Student: Which surface of the target, a bacterial prevent-host-death protein, does this 87-residue minibinder cover?

Target: MPTRVFATNEMKSNLAAHIRHVAADPRRRVFVGAHRRAEAVLVSTYSEVPEPELHMMAALSGRALGFELASARSAGLARPDVGEYRRLLAVLASRGRRPDCVGLIAAAVGAVAAQSGLSVASAVREVGELIGDALEPDLDWADLALDVEDSLGRTGGIGQGGRAHG

Starting binder: MDVVGIVIVVVDDDEEDLDDVARRVAASIFNEIEKEYEEKVAEAKKENADKSPEEINKIIGKIAKDTLLKLIKRRRNSLILVIRRRR

This is the structural model for those sequences.
């Protein structure tokens, strides 16, 4: 795939368009220079997210989703919007990061179980009813749920539920 | 969703790969936000030590949601421009 290096005059004349294009497609890069040598590059901060950041995003998303669902359940409020969580799961899967998908769901399940006093199996069912139907085709909820239950079961039942020391 | 800003980075090394610099800048944004999150959680636990575990979890959950939204917004709404410094 050839890398385009736009002339400085071309960039100046079309700056707003280049900004819109990079904002619309985070994988797009705009190289600017002279004589086909890049002197500058314009990219999205969302271009290639490093693996540690993807891992943290999965962990934060799981905690946020689980907490929002548990809180809405206890207060009788509408369920949270899951669009961003589904999108992140799709990104994680497309990057070969299935363990982070498991981690996201496990964190959500753990938060629901702890706050609502549910068994892990019941919390898995609650989360699955919210997000499982909308997963990308390459993420099978039944398989994912089994991995999540296995992940949470390995902790031996300490520390995942609400601890008394607060 | 509109672009909210452009981070400008000037590089001194004329042999530096501009794309690699952009990746490192994006990574440094993550590290700063990660530190901020960990500090907020630690502070919240200390300030709310007398509250129930459920109340503390609610506070931490809100911090996690706010941090996630900051990461998403920073990532989707911001651009990085890496420029070589003239010699």
């Amino acid at each position: 795939m050839p890398t385009r290096v736009f002339a400085t005059n071309e960039m100046k004349s079309n700056l707003a368009a280049h900004i819109r294009h990079v904002a619309a497609d985070p994988r797009r890069r705009v190289f600017v220079g002279a004589h086909r040598r890049a002197e500058a590059v314009l990219v999205s901060t969302y271009s290639e997210v490093p693996e540690p950041e993807l891992h943290m995003m999965a962990a934060l998303s799981g905690r946020a989703l689980g907490f929002e669902l548990a809180s809405a359940r206890s207060a009788g409020l509408a369920r949270p919007d899951v669009g961003e969580y589904r999108r992140l799961l799709a990104v994680l899967a497309s990057r070969g990061r299935r363990p982070d998908c498991v981690g996201l769901i496990a964190a959500a399940v753990g938060a629901v179980a702890a706050q609502s006093g549910l068994s892990v199996a019941s919390a898995v069912r609650e989360v699955g009813e919210l997000i499982g139907d909308a997963l990308e085709p390459d993420l099978d909820w039944a398989d994912l749920a089994l991995d999540v239950e296995d992940s949470l079961g390995r902790t031996g039942g300490i520390g995942q539920g609400g601890r008394a020391h607060g | 969703m509109d672009v909210v800003g452009i981070v400008i980075v000037v590089v001194d090394d004329d042999e530096e790969d501009l794309d690699d610099v952009a990746r490192r800048v994006a990574a440094s944004i993550f590290n700063e936000i990660e530190k901020e999150y960990e500090e907020k959680v630690a502070e919240a636990k200390k300030e709310n030590a007398d509250k129930s575990p459920e109340e503390i979890n609610k506070i931490i959950g809100k911090i996690a949601k706010d941090t996630l939204l900051k990461l998403i917004k920073r990532r989707r709404n911001s651009l990085i421009l890496v420029i070589r410094r003239r010699r």

Tutor: It covers a strand and the neighbouring helices. The binder's second strand pairs with the target's Glu39 to Thr45, while its two helices lie across target residues including Met56, Met57 and Leu60. Every structure and binding effect here is a model prediction, not an experimental finding. Each step mutates the binder's best design so far, the incumbent.

Student: Do phenylalanine 30 to tyrosine and leucine 81 to glutamate reduce affinity?

Tutor: Yes, predicted affinity falls, so both are dropped. Phe30, in the first helix, rests on the target's Glu53 and Met56, and Leu81, in the second strand, on its Leu42. The variant cannot be placed with confidence. A charge beside leucine may be costly, but neither mutation is isolated.

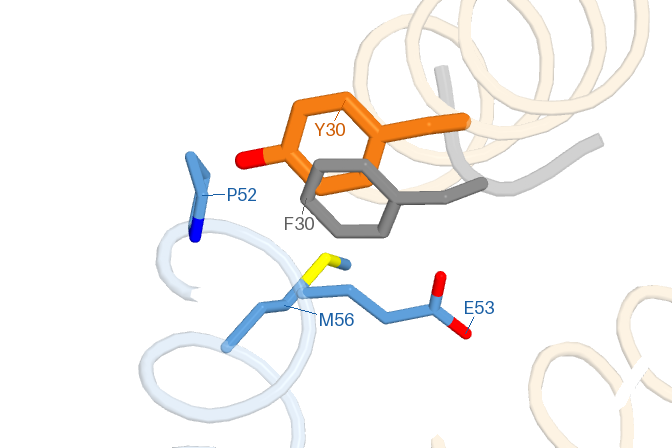
Phenylalanine 30 to tyrosine, overlaid on the earlier pose near target Glu53 and Met56, with the old side chain gray, the new orange and target residues blue. Each close-up shows one of several predicted models, with close polar atoms joined by dashes; the description keeps to bonds found in a majority of the models.

Student: Is the variant with arginine 75 to leucine and serine 78 to threonine tighter or looser?

Tutor: Far tighter in the prediction, and it becomes the incumbent. In the second helix, Leu75 gives up arginine's salt bridge to the target's Glu53, keeps its Thr45 and Tyr46, and adds Val49 and Met57. Thr78 preserves serine's hydrogen bonds to target Thr45. That largely nonpolar patch plausibly prefers leucine, though the pair shares the credit.

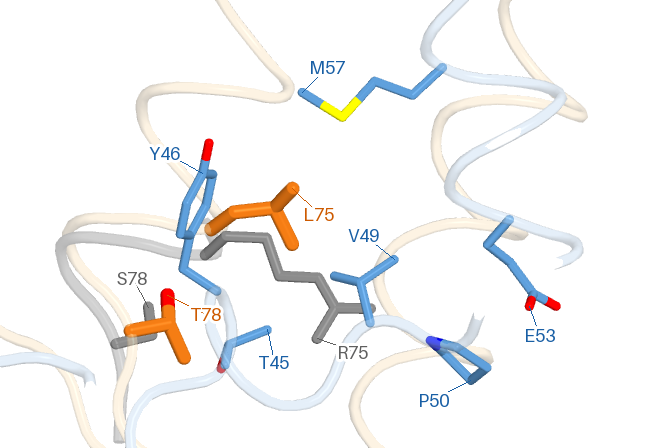
Arginine 75 to leucine and serine 78 to threonine, with target Thr45, Tyr46, Val49 and Met57.

Student: Give me a call on leucine 79 to serine with isoleucine 80 to valine: keep, cut or indifferent?

Tutor: Indifferent; computed binding is flat, and the incumbent stays. Ser79 only grazes the target's Ile19, Val22 and Leu42, where leucine sits snugly. Val80 retains the backbone pairing with target Val43. New helix contacts with target Thr45 may offset the loss.

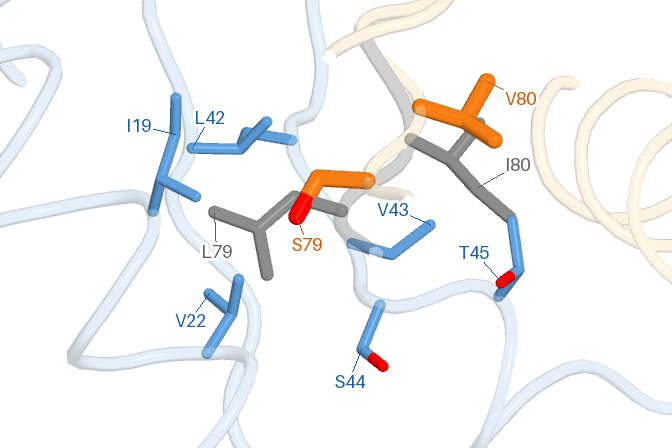
Leucine 79 to serine and isoleucine 80 to valine, with target Ile19, Val22, Leu42 and Val43.

Student: Are alanine 22 to arginine and leucine 81 to asparagine bad news for binding?

Tutor: Yes, bad news in the model, so neither stays. Arg22 turns alanine's simple contact with the target's Glu48 into a salt bridge, but Asn81 lets go of target Leu42 and the pose shifts. Both losing pairs so far make position 81 polar, which suggests it needs a hydrophobic residue.

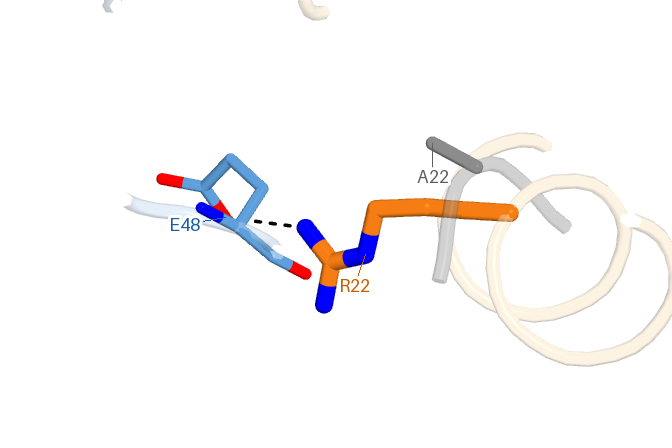
Alanine 22 to arginine beside target Glu48, with the old binder overlaid on the new pose.

Student: Is leucine 18 to valine a favourable change?

Tutor: No, it is predicted to be unfavourable, and leucine stays. This first-helix residue moves from the target's Ala40 and Val41 to its Val41 and Val43, while the binder's Val82 loses its packing against Val41. Valine may be too short here, and it suits helices less well.

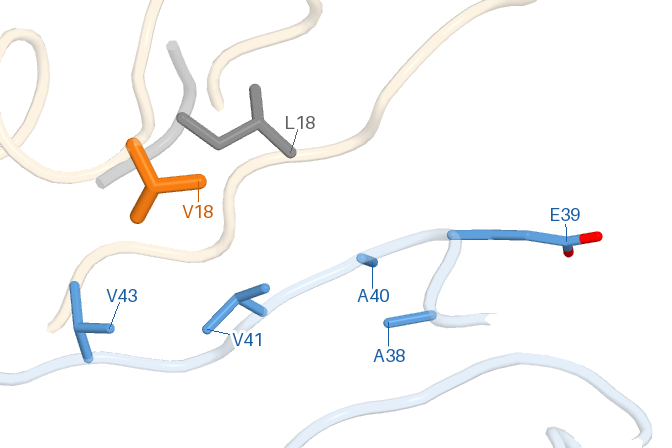
Leucine 18 to valine, with target Ala40, Val41 and Val43.

Student: Does phenylalanine 30 to valine reduce affinity?

Tutor: No, it raises predicted affinity, giving a new incumbent. Val30 keeps the target's Glu53 and Met57 and exchanges Met56 for Val49, while the binder's Ala26 gains target Thr45. A smaller side chain probably lets the helix settle better.

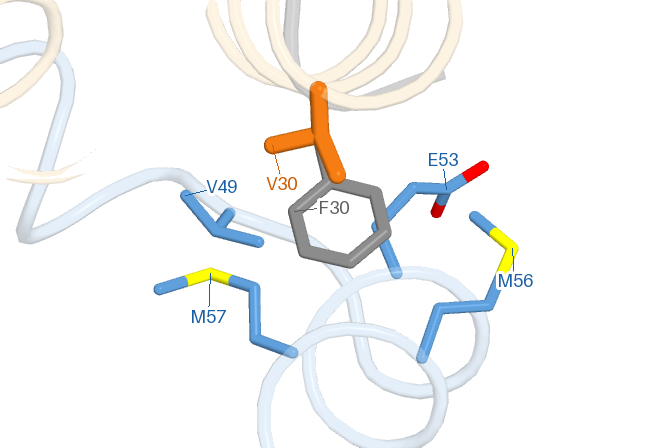
Phenylalanine 30 to valine, with target Val49, Glu53, Met56 and Met57.

Student: With alanine 26 to histidine and lysine 58 to tyrosine, is the binder tighter or looser?

Tutor: Far looser, as modelled, so both go. Tyr58 engages the target's Phe67, which lysine only brushes, and hydrogen-bonds to its Ser71. His26 keeps target Thr45 but swaps Glu48 and Val49 for Pro50, and the binder's Ala22 and Ala27 lose contacts. The ring may wedge the first helix away, although it is not tested alone.

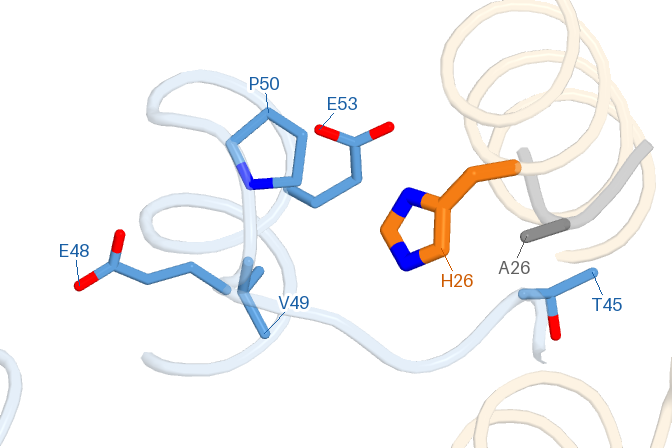
Alanine 26 to histidine, with target Thr45, Glu48, Val49 and Pro50.

Student: Keep, cut or indifferent on alanine 64 to glycine with arginine 86 to isoleucine?

Tutor: Cut; predicted binding worsens. The binder's Ala64 rests against the target's Arg63 and Ala64, and glycine gives up most of that contact while making the helix more flexible. In the tail, Ile86 loses arginine's salt bridge to target Glu39. Either could be responsible.

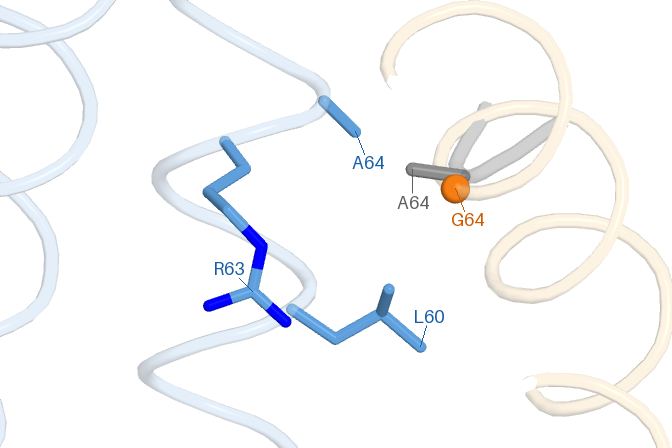
Alanine 64 to glycine, with target Leu60, Arg63 and Ala64.

Student: Is leucine 81 to phenylalanine bad news?

Tutor: No, neither good nor bad in the prediction, so leucine remains. The ring keeps the target's Leu42 and adds its Ala40 and Val41. The position apparently tolerates a larger hydrophobic group without rewarding it.

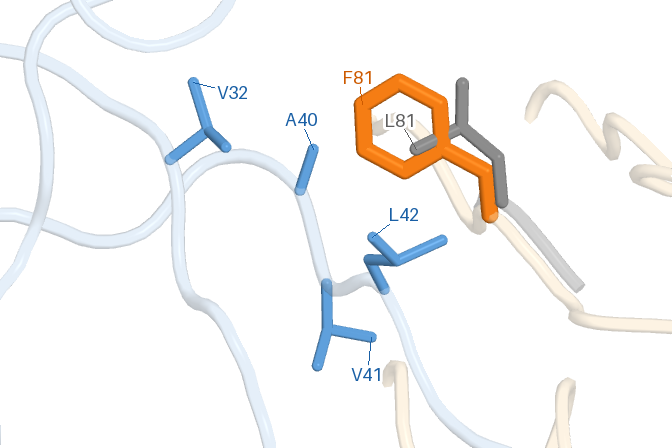
Leucine 81 to phenylalanine, with target Ala40, Val41 and Leu42.

Student: Is lysine 65 to arginine favourable?

Tutor: It is neutral for computed binding and is not adopted. Both second-helix side chains lie against the target's Phe67 and form a salt bridge with its Glu68. Arginine also reaches target Ala64, but either positive residue seems to serve.

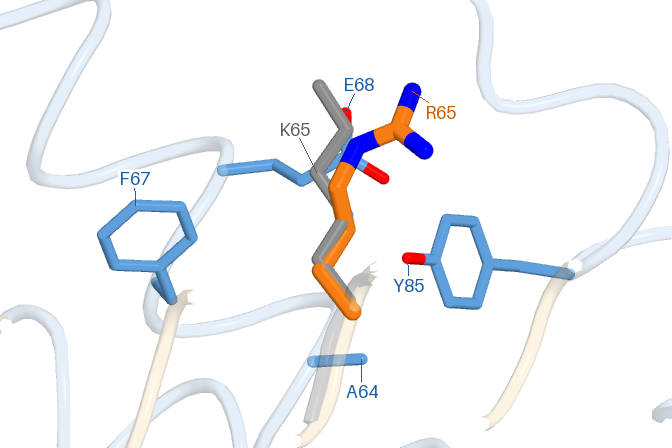
Lysine 65 to arginine, with target Ala64, Phe67 and Glu68.

Student: Do leucine 68 to phenylalanine and isoleucine 80 to valine reduce affinity?

Tutor: No, modelled affinity rises, and both enter the incumbent. Leu68 touches the target's Leu60, Ser61 and Tyr85; phenylalanine keeps these and adds Ala64, Glu84 and Leu88. Val80 maintains the strand pairing with target Val43. Filling the space between target helices is a likely explanation, though valine may contribute.

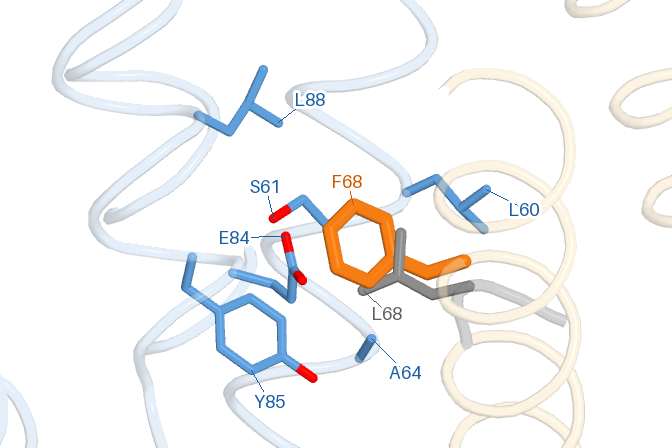
Leucine 68 to phenylalanine, with target Leu60, Ser61, Tyr85 and Leu88.

Student: Tighter or looser with aspartate 12 to valine and isoleucine 83 to proline?

Tutor: Neither; predicted affinity matches the incumbent, which stands. Loop position 12 has no lasting target contact with either residue, and strand position 83 only skims the target's Glu39 and Ala40 in both forms. Proline often disrupts strands, but seems tolerated near this one's end.

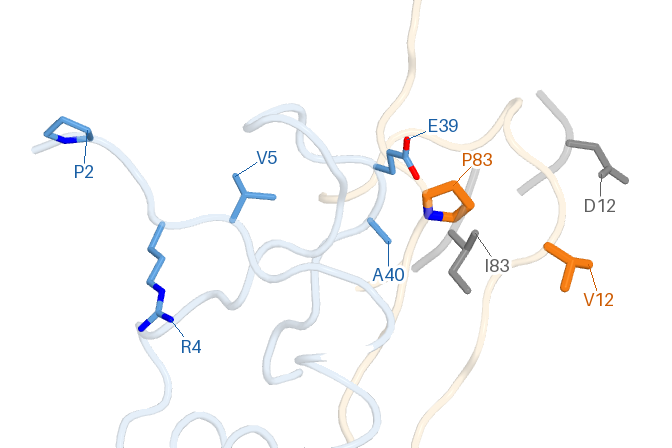
Isoleucine 83 to proline and aspartate 12 to valine, with target Glu39 and Ala40.

Student: What is the call on glutamate 54 to lysine with leucine 79 to valine?

Tutor: Indifferent; modelled binding is flat, and neither is kept. Position 54 goes from grazing the target's Ala114 to no stable contact. Val79 holds target Ile19, Val22 and Leu42, trading Val43 and Ser44 for Ala23. As with serine, shrinking this residue shows no net cost.

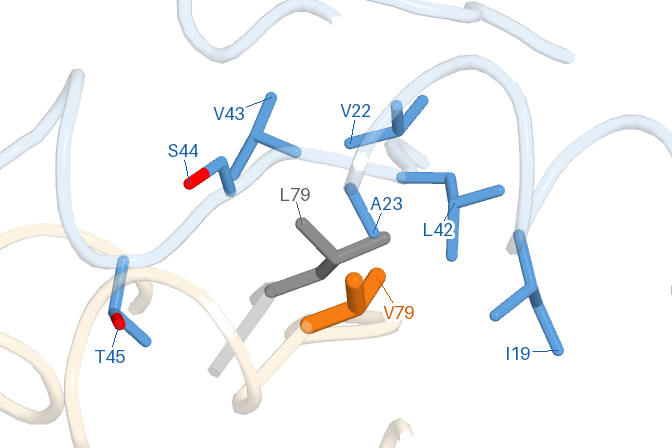
Leucine 79 to valine, with target Ile19, Val22, Ala23 and Leu42.

Student: Are leucine 71 to isoleucine and arginine 86 to tyrosine bad news?

Tutor: No, the prediction is neither good nor bad, and the incumbent holds. Either isomer at 71 meets the target's Met57. Tyr86 hydrogen-bonds to target Glu39, which arginine now hardly reaches, but a bond from a presumably mobile tail may be worth little.

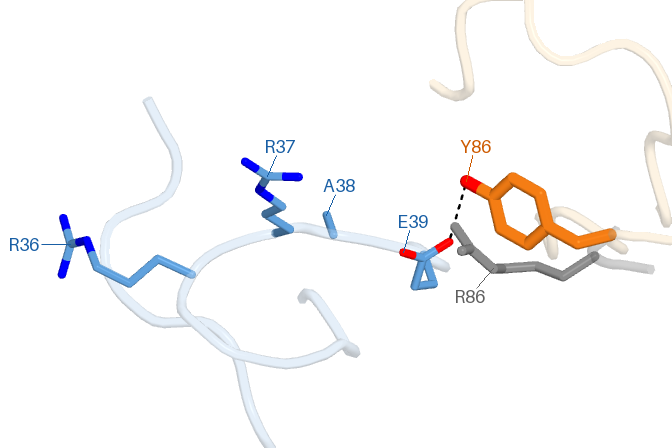
Arginine 86 to tyrosine, with target Arg37 and Glu39.

Student: Is valine 4 to isoleucine with glutamate 38 to asparagine a favourable change?

Tutor: Neutral by prediction, so both are set aside. In the opening loop, Ile4 adds the target's Ala23 to valine's contact with Ile19, apparently too little to matter. Position 38 stays clear of the target either way.

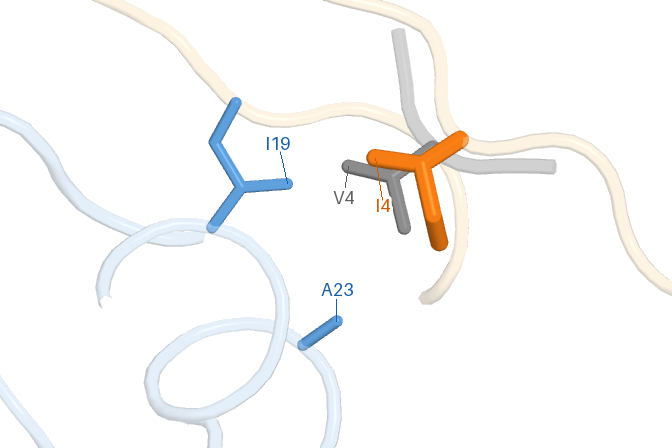
Valine 4 to isoleucine, with target Ile19 and Ala23.

Student: Do aspartate 19 to leucine and glutamate 34 to methionine reduce affinity?

Tutor: No, they raise expected affinity and join the incumbent. Asp19 forms a salt bridge with the target's Arg29 but sits near its negative Glu48; leucine instead nestles against Arg29, Phe31 and Val41. Met34 extends glutamate's contact with target Met56 to Leu60, and the binder's Arg23 gains a salt bridge to target Glu48. Removing two acids from partly hydrophobic surroundings plausibly helps, though their shares are unknown.

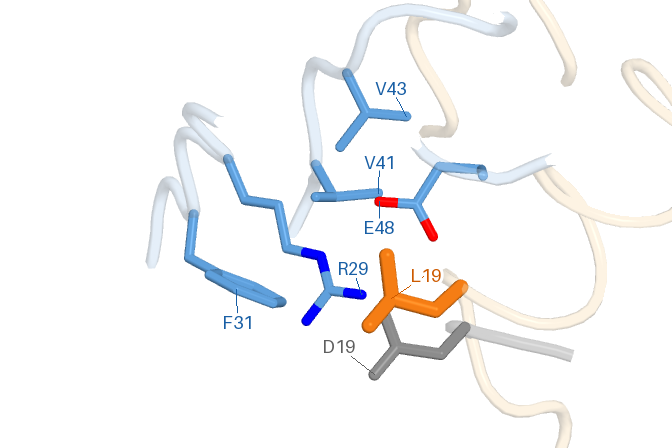
Aspartate 19 to leucine, with target Arg29, Phe31, Val41 and Glu48.

Student: Is alanine 26 to methionine with arginine 86 to isoleucine tighter or looser?

Tutor: Looser in the model, so both are rejected. Met26 adds the target's Glu48 to alanine's Thr45 and Val49, but the binder's Ile29 loses that threonine. Position 86 now has no persistent contact with either residue. Crowding at 26 would fit the histidine result too, though Ile86 also appears in both of its pairings with a loss.

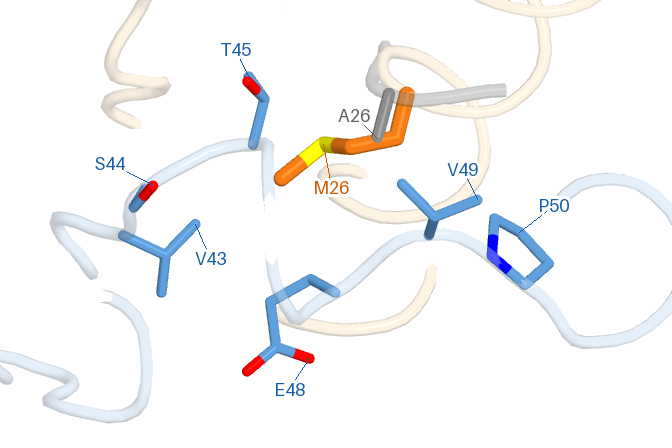
Alanine 26 to methionine, with target Thr45, Glu48 and Val49.

Student: Which design comes out best overall?

Tutor: The one carrying Leu19, Val30, Met34, Phe68, Leu75, Thr78 and Val80. It is predicted to bind far better than the start, with a confidently modelled interface.

Final binder: MDVVGIVIVVVDDDEEDLLDVARRVAASIVNEIMKEYEEKVAEAKKENADKSPEEINKIIGKIAKDTFLKLIKRLRNTLVLVIRRRR

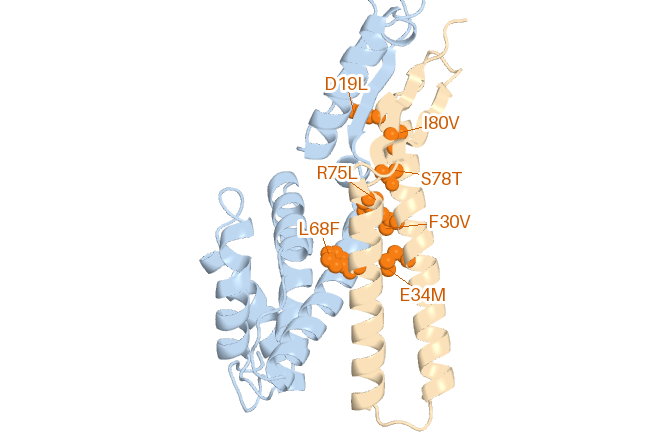
The final complex, with the target pale blue, the binder pale orange and side chains that differ from the start as orange spheres.

Student: So what does this target want from a binder?

Tutor: The predictions favour a paired strand backed by hydrophobic helix faces. Binder positions 78, 80, 82 and 84 supply backbone hydrogen bonds to the target's Thr45, Val43, Val41 and Glu39, with a hydrophobic residue at 81 against its Leu42. Position 79 appears forgiving.

On the binder's first helix, they favour leucines at 18 and 19 over the target's Val41, small residues at 26 and 30 near its Val49, and methionine at 34 by its Met56 and Leu60. On the second, they favour alanine at 64, a ring at 68 between target Leu60 and Tyr85, and leucine at 75 by target Tyr46 and Met57. Apart from 18 and 30, these preferences rest on paired mutations.

They argue against shortening binder Leu18 and, less certainly, against bulk at 26, glycine at 64 and polarity at 81. Extra contacts at the binder's ends bring no predicted gain, and a salt bridge can be worth giving up for a better nonpolar fit.